Engineer: How does an antibody grip a sheet on which acidic and basic side chains lie close together among aromatic and aliphatic ones? That is the problem posed by our target, a bacterial DUF3977 domain-containing protein.

Target: MKYVEIGLGNRWLVRTETELADGSEYEQRGIVRPLKLHSVYIRCWMGHTVYVFDIRSGFKRTRKSRKAFKLILGFSSYL

Starting Fv: VH: QVQLVQSGAEVKKPGASVKVSCKASGYTFTYSPIHWVRQAPGQGLEWMGYIITENGLTKYAQNFQDRVTMTRDTSISTAYMELSRLRSDDTAVYYCARAEFQRPPGRMINYWGQGTTVTVSS VL: DIVMSQSPSSLSASVGDRVTITCKSSQSIYNDKYDDDYLAWYQQKPGKSPKLLIYWADMLESGVPDRFSGSGSGTDFTLTISSLQPEDFATYYCQQYYGSLTFGQGTKLEIK

Modelled complex:
């Protein structure tokens, strides 16, 4: 599975993460093809609270020990 | 409302196979993987594997790798699990379960079928 | 595979008691990019399917009473029930979803 992400408040602007069958992940700068849209999601850090919205799984909220103010807009791809 | 309805209880002899069905409703079947988990009497939960319902790709737990086959029929929103070369220690309740698609996608189980009792006896 | 170890295997308690159940993973299930721990807690009553209580270690599933709470990070996790109710007597499982899914062996909570 690939995750193409646009980040605000991060040290990167656009990245692609590849998740392998064993659950490990590696990251590359920019958009890495081939891609086939699977889902679209937003993750938003607002202080100690993180909001997640995914078109397949809906809205989730969690508390974090660290403060952060950042935003990720992304989509997942099987390819 | 999300619902997973499984096929009825089965009694099998050692060496036979069993195929359990799991019909999904209340959501788009191809959006979420189906997991299979079993529970032997008085024992804990044991993950068997999953199928990605969109494309039919599977991952099996190592101890089931050579005996389990997971399939699906998207036209009737149904997943299947077949376990071959049954032994008496395969006697268990077999559950299908839907995972939500969140990061890590397809791994957080949030809806379970009612379970299917499989009894393997001489 | 990531081994999940629960403690205790069983305990007896009275209605109104505060109960804690622990779960340890054989390796970290923390994703530092998202500050997430990939841990869930399930409740199972006899003859019933498991029910999701907690995900991401500390996030309460919709419709679950707020007397349930989760805590911990990395390898060490805790489920707490702040004031036991009669309907809370059940078996509880932790489960990691960082890699291949694995469950703890379960903790049976019984009436004292």

Analyst: A charge that suits one residue there can repel its neighbour, so placement matters. None of these binders has been made or assayed; all structures and outcomes are computed. H: and L: mark the antibody's heavy and light chains, target residues have no prefix, and numbering is sequential along each chain.

Engineer: The first trial combines H:E54D in CDR-H2, L:K33D in CDR-L1 and L:G99R in CDR-L3. What happens?

Analyst: The set is predicted to improve binding and becomes the parent. H:Asp54 trades a hydrogen bond with His38 for one with Tyr78 and a salt bridge to Arg56. At L:33, lysine pairs with Glu17 and Glu27, whereas aspartate pairs with Arg15 and hydrogen-bonds to Trp12. L:Arg99 only grazes Glu25. The new pairings plausibly help, though no mutation is isolated.

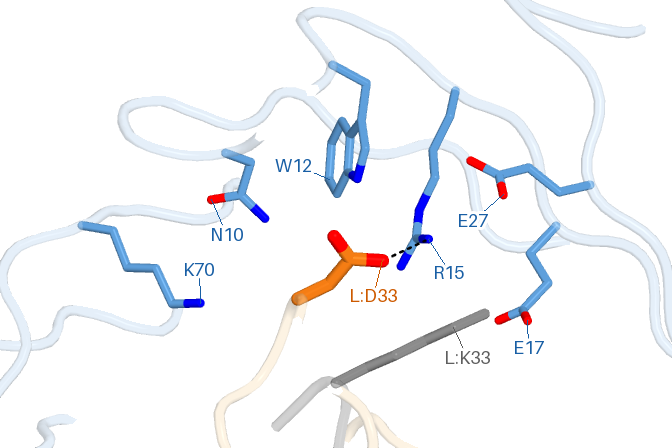
L:K33D near Trp12, Arg15, Glu17 and Glu27, with the old side chain gray, the new one orange and target residues blue. In every panel, a dashed line is a polar contact in that particular model; the text follows the consensus of the predictions, so the two can differ.

Engineer: What about H:K59D, L:Y34E, L:D35E and the framework mutation L:Y55L?

Analyst: Predicted affinity is lower, so the parent stays. No reliable pose emerges to explain why. In the parent, L:Tyr34 hydrogen-bonds to Glu5 and lies against Arg43, Trp45 and Ile72. Glutamate would lack that broad ring and might repel Glu5, just as H:Asp59 might repel Asp22.

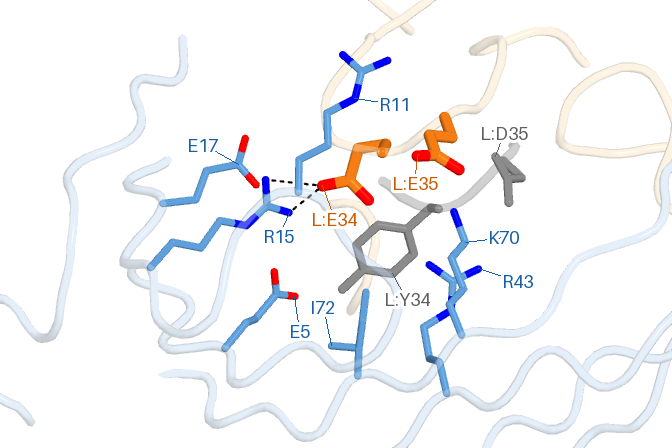
L:Y34E and L:D35E, shown with Glu5, Arg43, Lys70 and Ile72.

Engineer: And H:P105L alone, in CDR-H3?

Analyst: It is predicted to be helpful and is carried forward. Proline rests against Tyr3 and Glu19; with leucine, the pose shifts and the side chain meets Val52, a natural hydrophobic partner. H:Pro104 also gains Tyr41, and L:Trp56 gains Arg43. The credit belongs to this mutation, though it may act partly through that repositioning.

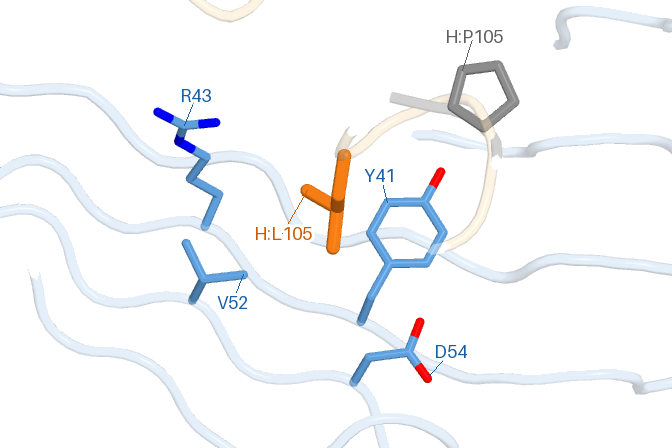
H:P105L near Tyr41, Arg43 and Val52, with the old binder laid onto the new pose.

Engineer: How do H:D54F, H:L57M and L:Y34I fare?

Analyst: They are predicted to be very damaging and are dropped. The complex is too uncertain to read new contacts. Still, phenylalanine cannot reproduce the polar bonds of H:Asp54 to Arg56 and Tyr78, nor isoleucine the bond of L:Tyr34 to Glu5. Hydrophobic bulk may be a poor substitute for either.

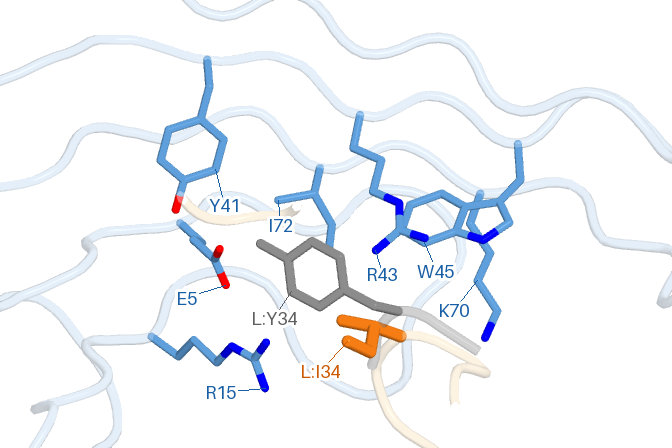
L:Y34I, shown with Glu5, Arg43, Trp45 and Ile72.

Engineer: What do H:R103H and H:P104L do to CDR-H3?

Analyst: The variant is inferior by the score, and the parent stands. Histidine keeps Tyr3 but replaces arginine's salt bridges to Glu17 and Glu25 with a hydrogen bond to Glu17. H:Leu104 loses proline's packing against Tyr3 and Tyr41. A shorter, mostly neutral side chain probably suits the glutamates less, though the lost packing could also matter.

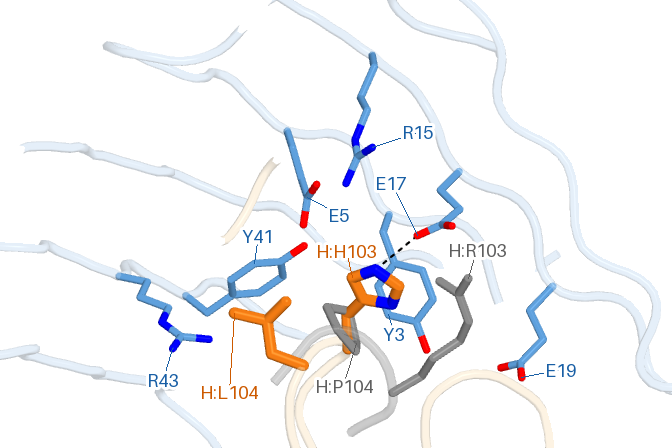
H:R103H and H:P104L near Tyr3, Glu17, Tyr41 and Arg43.

Engineer: Suppose H:R103N comes with H:Y50L, L:Y98N and L:R99H.

Analyst: That is predicted to impair binding and is not kept. H:Asn103 hydrogen-bonds to Glu25 and, through the backbone, to Tyr3, but cannot form salt bridges. The other positions hardly reach the target before or after, which makes the missing arginine at H:103 the likeliest cause.

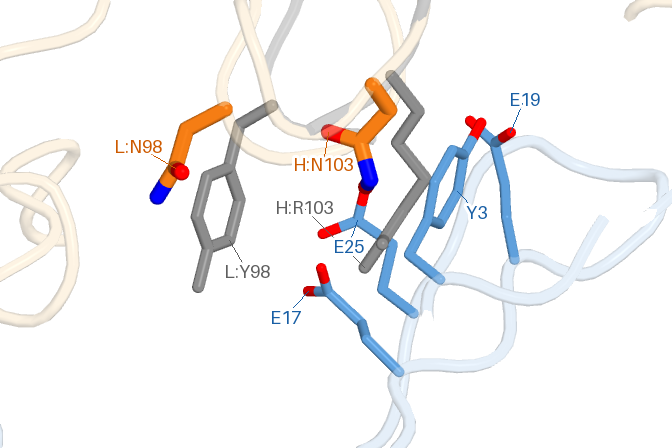
H:R103N and L:Y98N with Tyr3, Glu17, Glu19 and Glu25.

Engineer: And H:Y31L in CDR-H1, with H:L57R and H:R103Y?

Analyst: Predicted affinity is far lower, so the parent remains. In an altered pose, H:Tyr103 lies against Tyr41, Arg43 and Asp54, having left arginine's glutamate partners. H:Leu31 only brushes Arg56, where tyrosine had packed, and H:Arg57 adds little. Losing both charge pairing and ring packing probably contributes.

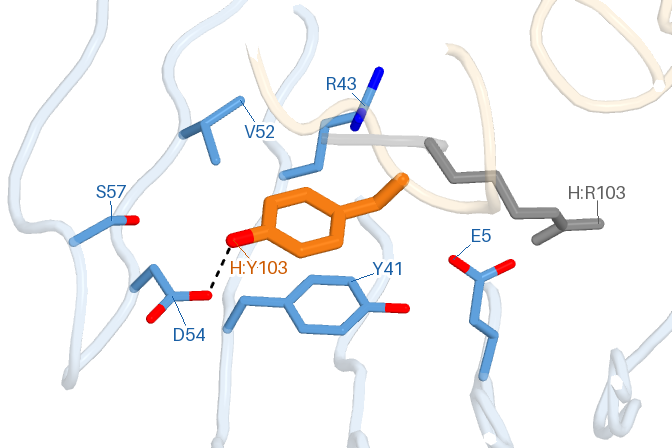
H:R103Y near Tyr41, Arg43 and Asp54, with the old binder overlaid on the new pose.

Engineer: What comes of H:I52Q, H:P104W, H:L105D and L:Y34R?

Analyst: The combination is far inferior by the score and is discarded. As the binder moves, H:Trp104 packs broadly and H:Asp105 exchanges Val52 for a salt bridge to Lys60. But L:Arg34 abandons tyrosine's whole site, and H:Asp54 loses Arg56. The new contacts apparently cannot repay those losses.

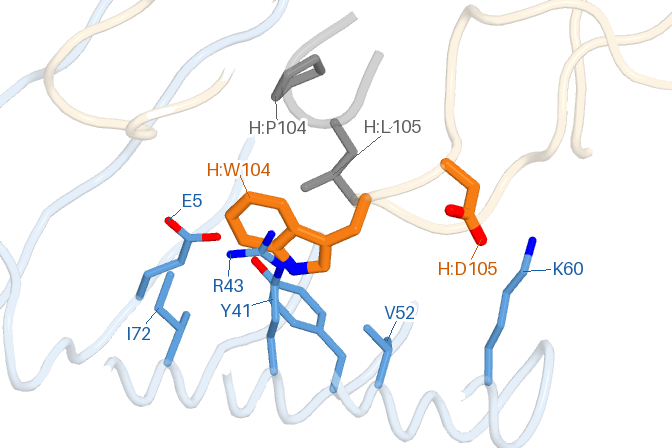
H:P104W and H:L105D near Tyr41, Val52 and Lys60, with the old binder placed on the new pose.

Engineer: How about H:Y31K, L:D33V and L:Y34Q?

Analyst: They are predicted to be very harmful, and none is retained. H:Lys31 no longer touches Arg56, perhaps because like charges repel. L:Val33 still lies against Arg15 but cannot pair with its charge. In the shifted pose, L:Gln34 hydrogen-bonds to Arg43, without tyrosine's packing or its bond to Glu5.

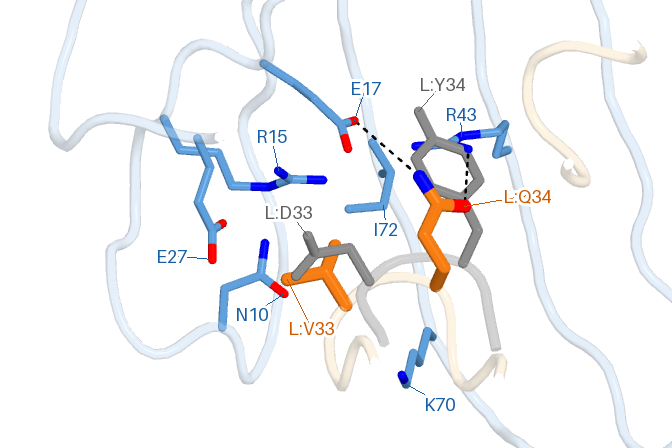
L:D33V and L:Y34Q with Arg15, Arg43, Lys70 and Ile72.

Engineer: Take H:A99G, H:F101Y and H:M108E in CDR-H3, plus L:N31Y in CDR-L1.

Analyst: Predicted affinity is higher, making this the parent. Previously idle positions engage: H:Glu108 forms a salt bridge with Lys60, and L:Tyr31 hydrogen-bonds to Arg15 and Glu17. A hydroxyl can both donate and accept, which suits such a mixed patch. The ring at H:101 moves from Val52 and Ser57 to His38, while H:99 stays out of contact. Together, the gains seem to outweigh L:Asp33 losing Trp12.

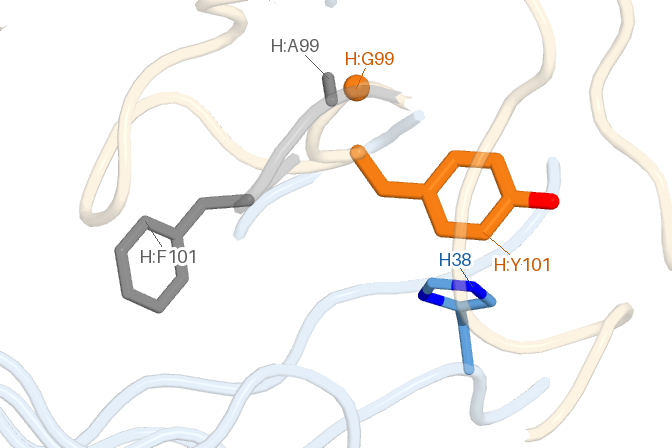
H:F101Y and H:A99G with His38, the old binder laid onto the new pose.

Engineer: What of H:Y31V, L:Y30F, L:Y55F and L:R99I?

Analyst: These are predicted to impair binding severely, so the parent holds. Without a hydroxyl, L:Phe30 loses the hydrogen bond to Arg66. L:Phe55 leaves Lys60, H:Val31 scarcely reaches Arg56, and L:Ile99 keeps Gly23 but not Ser24. H:Arg103 also loses its bridge to Glu5. Several separate losses may be adding up.

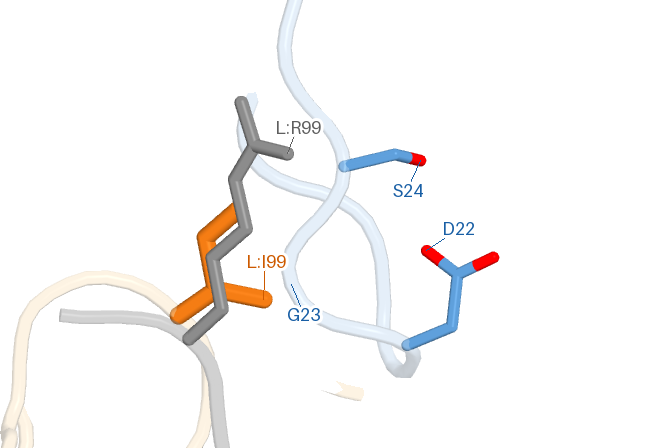
L:R99I beside Asp22, Gly23 and Ser24.

Engineer: And H:R103K with H:P104S, L:D35S and L:D58L?

Analyst: By the score this is far inferior, and it is set aside. Lysine keeps the bridges to Glu17 and Glu25 but loses Glu5 and Tyr3, suggesting that arginine's flat guanidinium offers more than charge. However, H:Ser104 also loses Tyr41, L:Ser35 gives up a salt bridge to Arg66, and the pose changes, so the cause is unresolved.

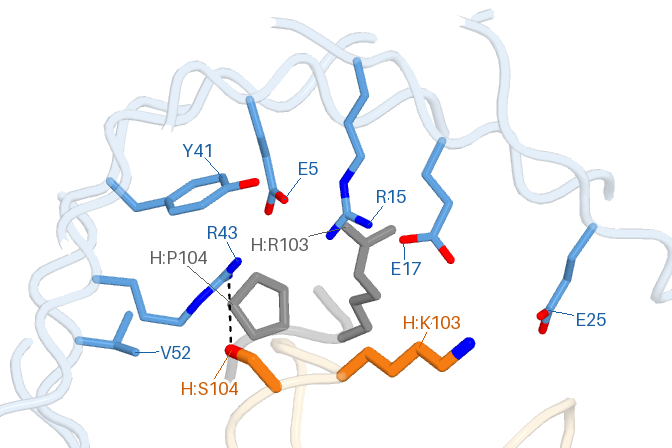
H:R103K and H:P104S with Glu5, Glu17, Glu25 and Arg43.

Engineer: What follows from H:T30I and H:E100G?

Analyst: The pair is predicted to be advantageous and joins the parent. The contacts do not explain it. In CDR-H1, H:Ile30 loses a backbone hydrogen bond to Arg56 and merely skims the surface, while in CDR-H3, H:Gly100 gives up glutamate's hydrogen bond to Ser57.

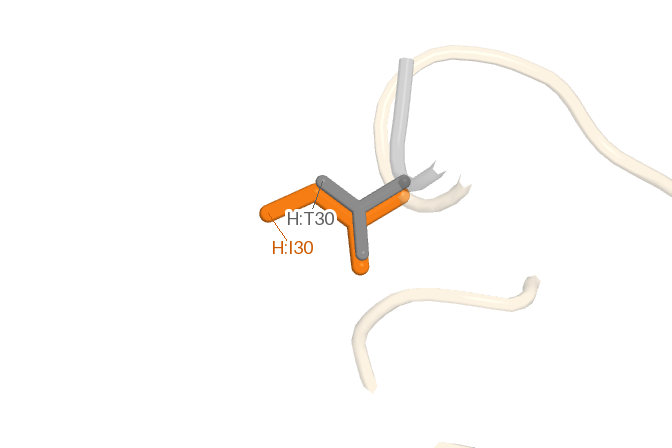
H:T30I, with no target residue near enough to be drawn.

Engineer: How about L:Y34W and L:S100Y?

Analyst: Predicted affinity is much lower, and both are dropped. Tryptophan packs against Arg43, Trp45 and Ile72 but lacks tyrosine's hydrogen bond to Glu5 and backbone bond to Arg43, so an aromatic ring alone may be insufficient. L:Tyr100 adds bonds to the backbone of Ala21 and Asp22, where serine made little contact, yet its bulk could carry a cost too.

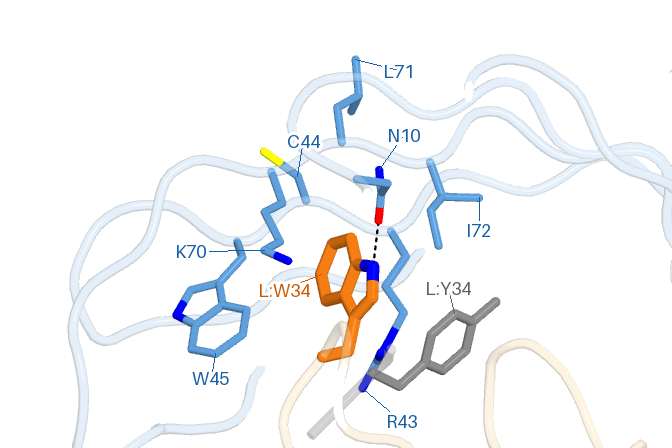
L:Y34W among Arg43, Trp45 and Ile72.

Engineer: And H:I109L, L:D37N, L:S100G and L:L101T?

Analyst: This variant is superior by the score and becomes the parent. L:100 still just grazes Asp22 and Gly23, and the others make no lasting contact before or after. A close approach between the like charges of L:Asp33 and Glu27 disappears, which may help, but direct contacts offer no explanation.

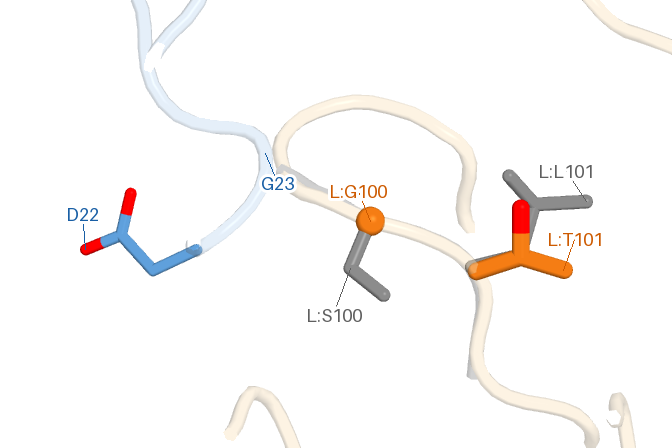
L:S100G and L:L101T, shown with Asp22 and Gly23.

Engineer: What do H:N55D, H:Q102F and L:R99S give?

Analyst: They are predicted to be harmful, leaving the parent in place. H:Phe102 spreads across Tyr3, Tyr41, Arg43 and Val52 but loses the backbone hydrogen bond to Tyr3. H:Asp55 and L:Ser99 exchange packing for hydrogen bonds, to His38 and the Glu25 backbone respectively. The binder shifts and H:Ile52 leaves Met1 and Tyr78, so local gains may cost fit elsewhere.

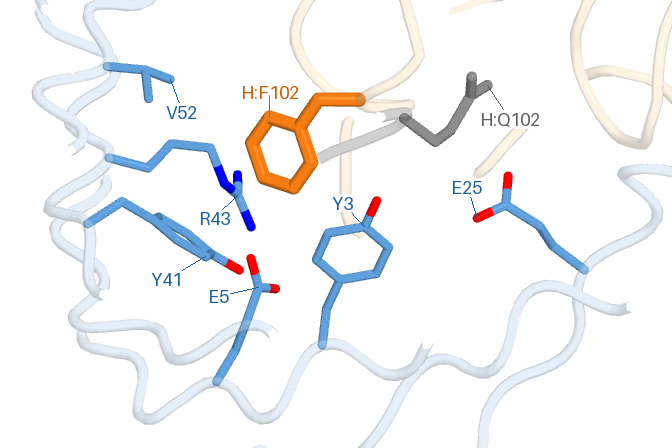
H:Q102F with Tyr3, Tyr41, Arg43 and Val52.

Engineer: And H:N55Y together with H:R103Y?

Analyst: That pair is predicted to be highly damaging and is not adopted. H:Tyr55 extends its packing from Tyr78 to Met1 and His38. H:Tyr103 keeps Tyr3 and even replaces a like-charge approach to Arg15 with a hydrogen bond. But the salt bridges to Glu5 and Glu25 vanish, which is probably the greater loss.

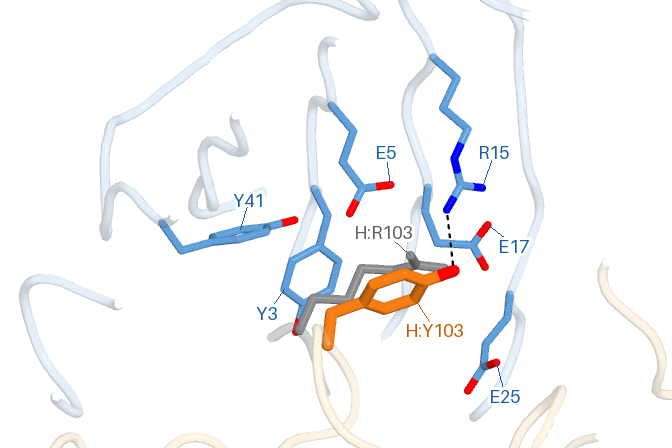
H:R103Y with Tyr3, Glu5, Arg15 and Glu25.

Engineer: Which design is best overall?

Analyst: It carries H:T30I, H:E54D, H:A99G, H:E100G, H:F101Y, H:P105L, H:M108E and H:I109L, with L:N31Y, L:K33D, L:D37N, L:G99R, L:S100G and L:L101T. It is far superior to the start by the score, and its interface is modelled with confidence.

Final Fv: VH: QVQLVQSGAEVKKPGASVKVSCKASGYTFIYSPIHWVRQAPGQGLEWMGYIITDNGLTKYAQNFQDRVTMTRDTSISTAYMELSRLRSDDTAVYYCARGGYQRPLGRELNYWGQGTTVTVSS VL: DIVMSQSPSSLSASVGDRVTITCKSSQSIYYDDYDDNYLAWYQQKPGKSPKLLIYWADMLESGVPDRFSGSGSGTDFTLTISSLQPEDFATYYCQQYYRGTTFGQGTKLEIK

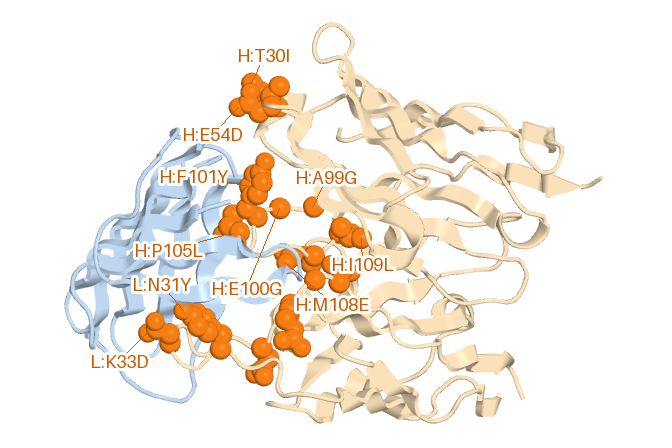
The whole final complex, with the target pale blue, the binder pale orange and side chains that differ from the start as orange spheres.

Engineer: So what does this target want from a binder?

Analyst: The predictions favor an interface carried by CDR-H3 and CDR-L1. H:Arg103 reaches the patch of Glu5, Glu17 and Glu25 while lying against Tyr3, and L:Tyr34 supplies both a ring for Arg43 and Ile72 and a hydroxyl for Glu5. Every variant replacing either is inferior by the score, although each has other mutations too.

They also favor acids facing the target's bases: H:Asp54 at Arg56, H:Glu108 at Lys60, L:Asp33 at Arg15, and L:Asp36 at Arg43 and Lys64. Packing comes from H:Tyr31 on Arg56, H:Tyr101 on His38, H:Pro104 on Tyr41 and H:Leu105 on Val52, that leucine being the only gain shown in isolation. The predictions argue against assuming that lysine can stand in for arginine or tryptophan for tyrosine, and against adding bulk at the expense of established salt bridges and hydrogen bonds.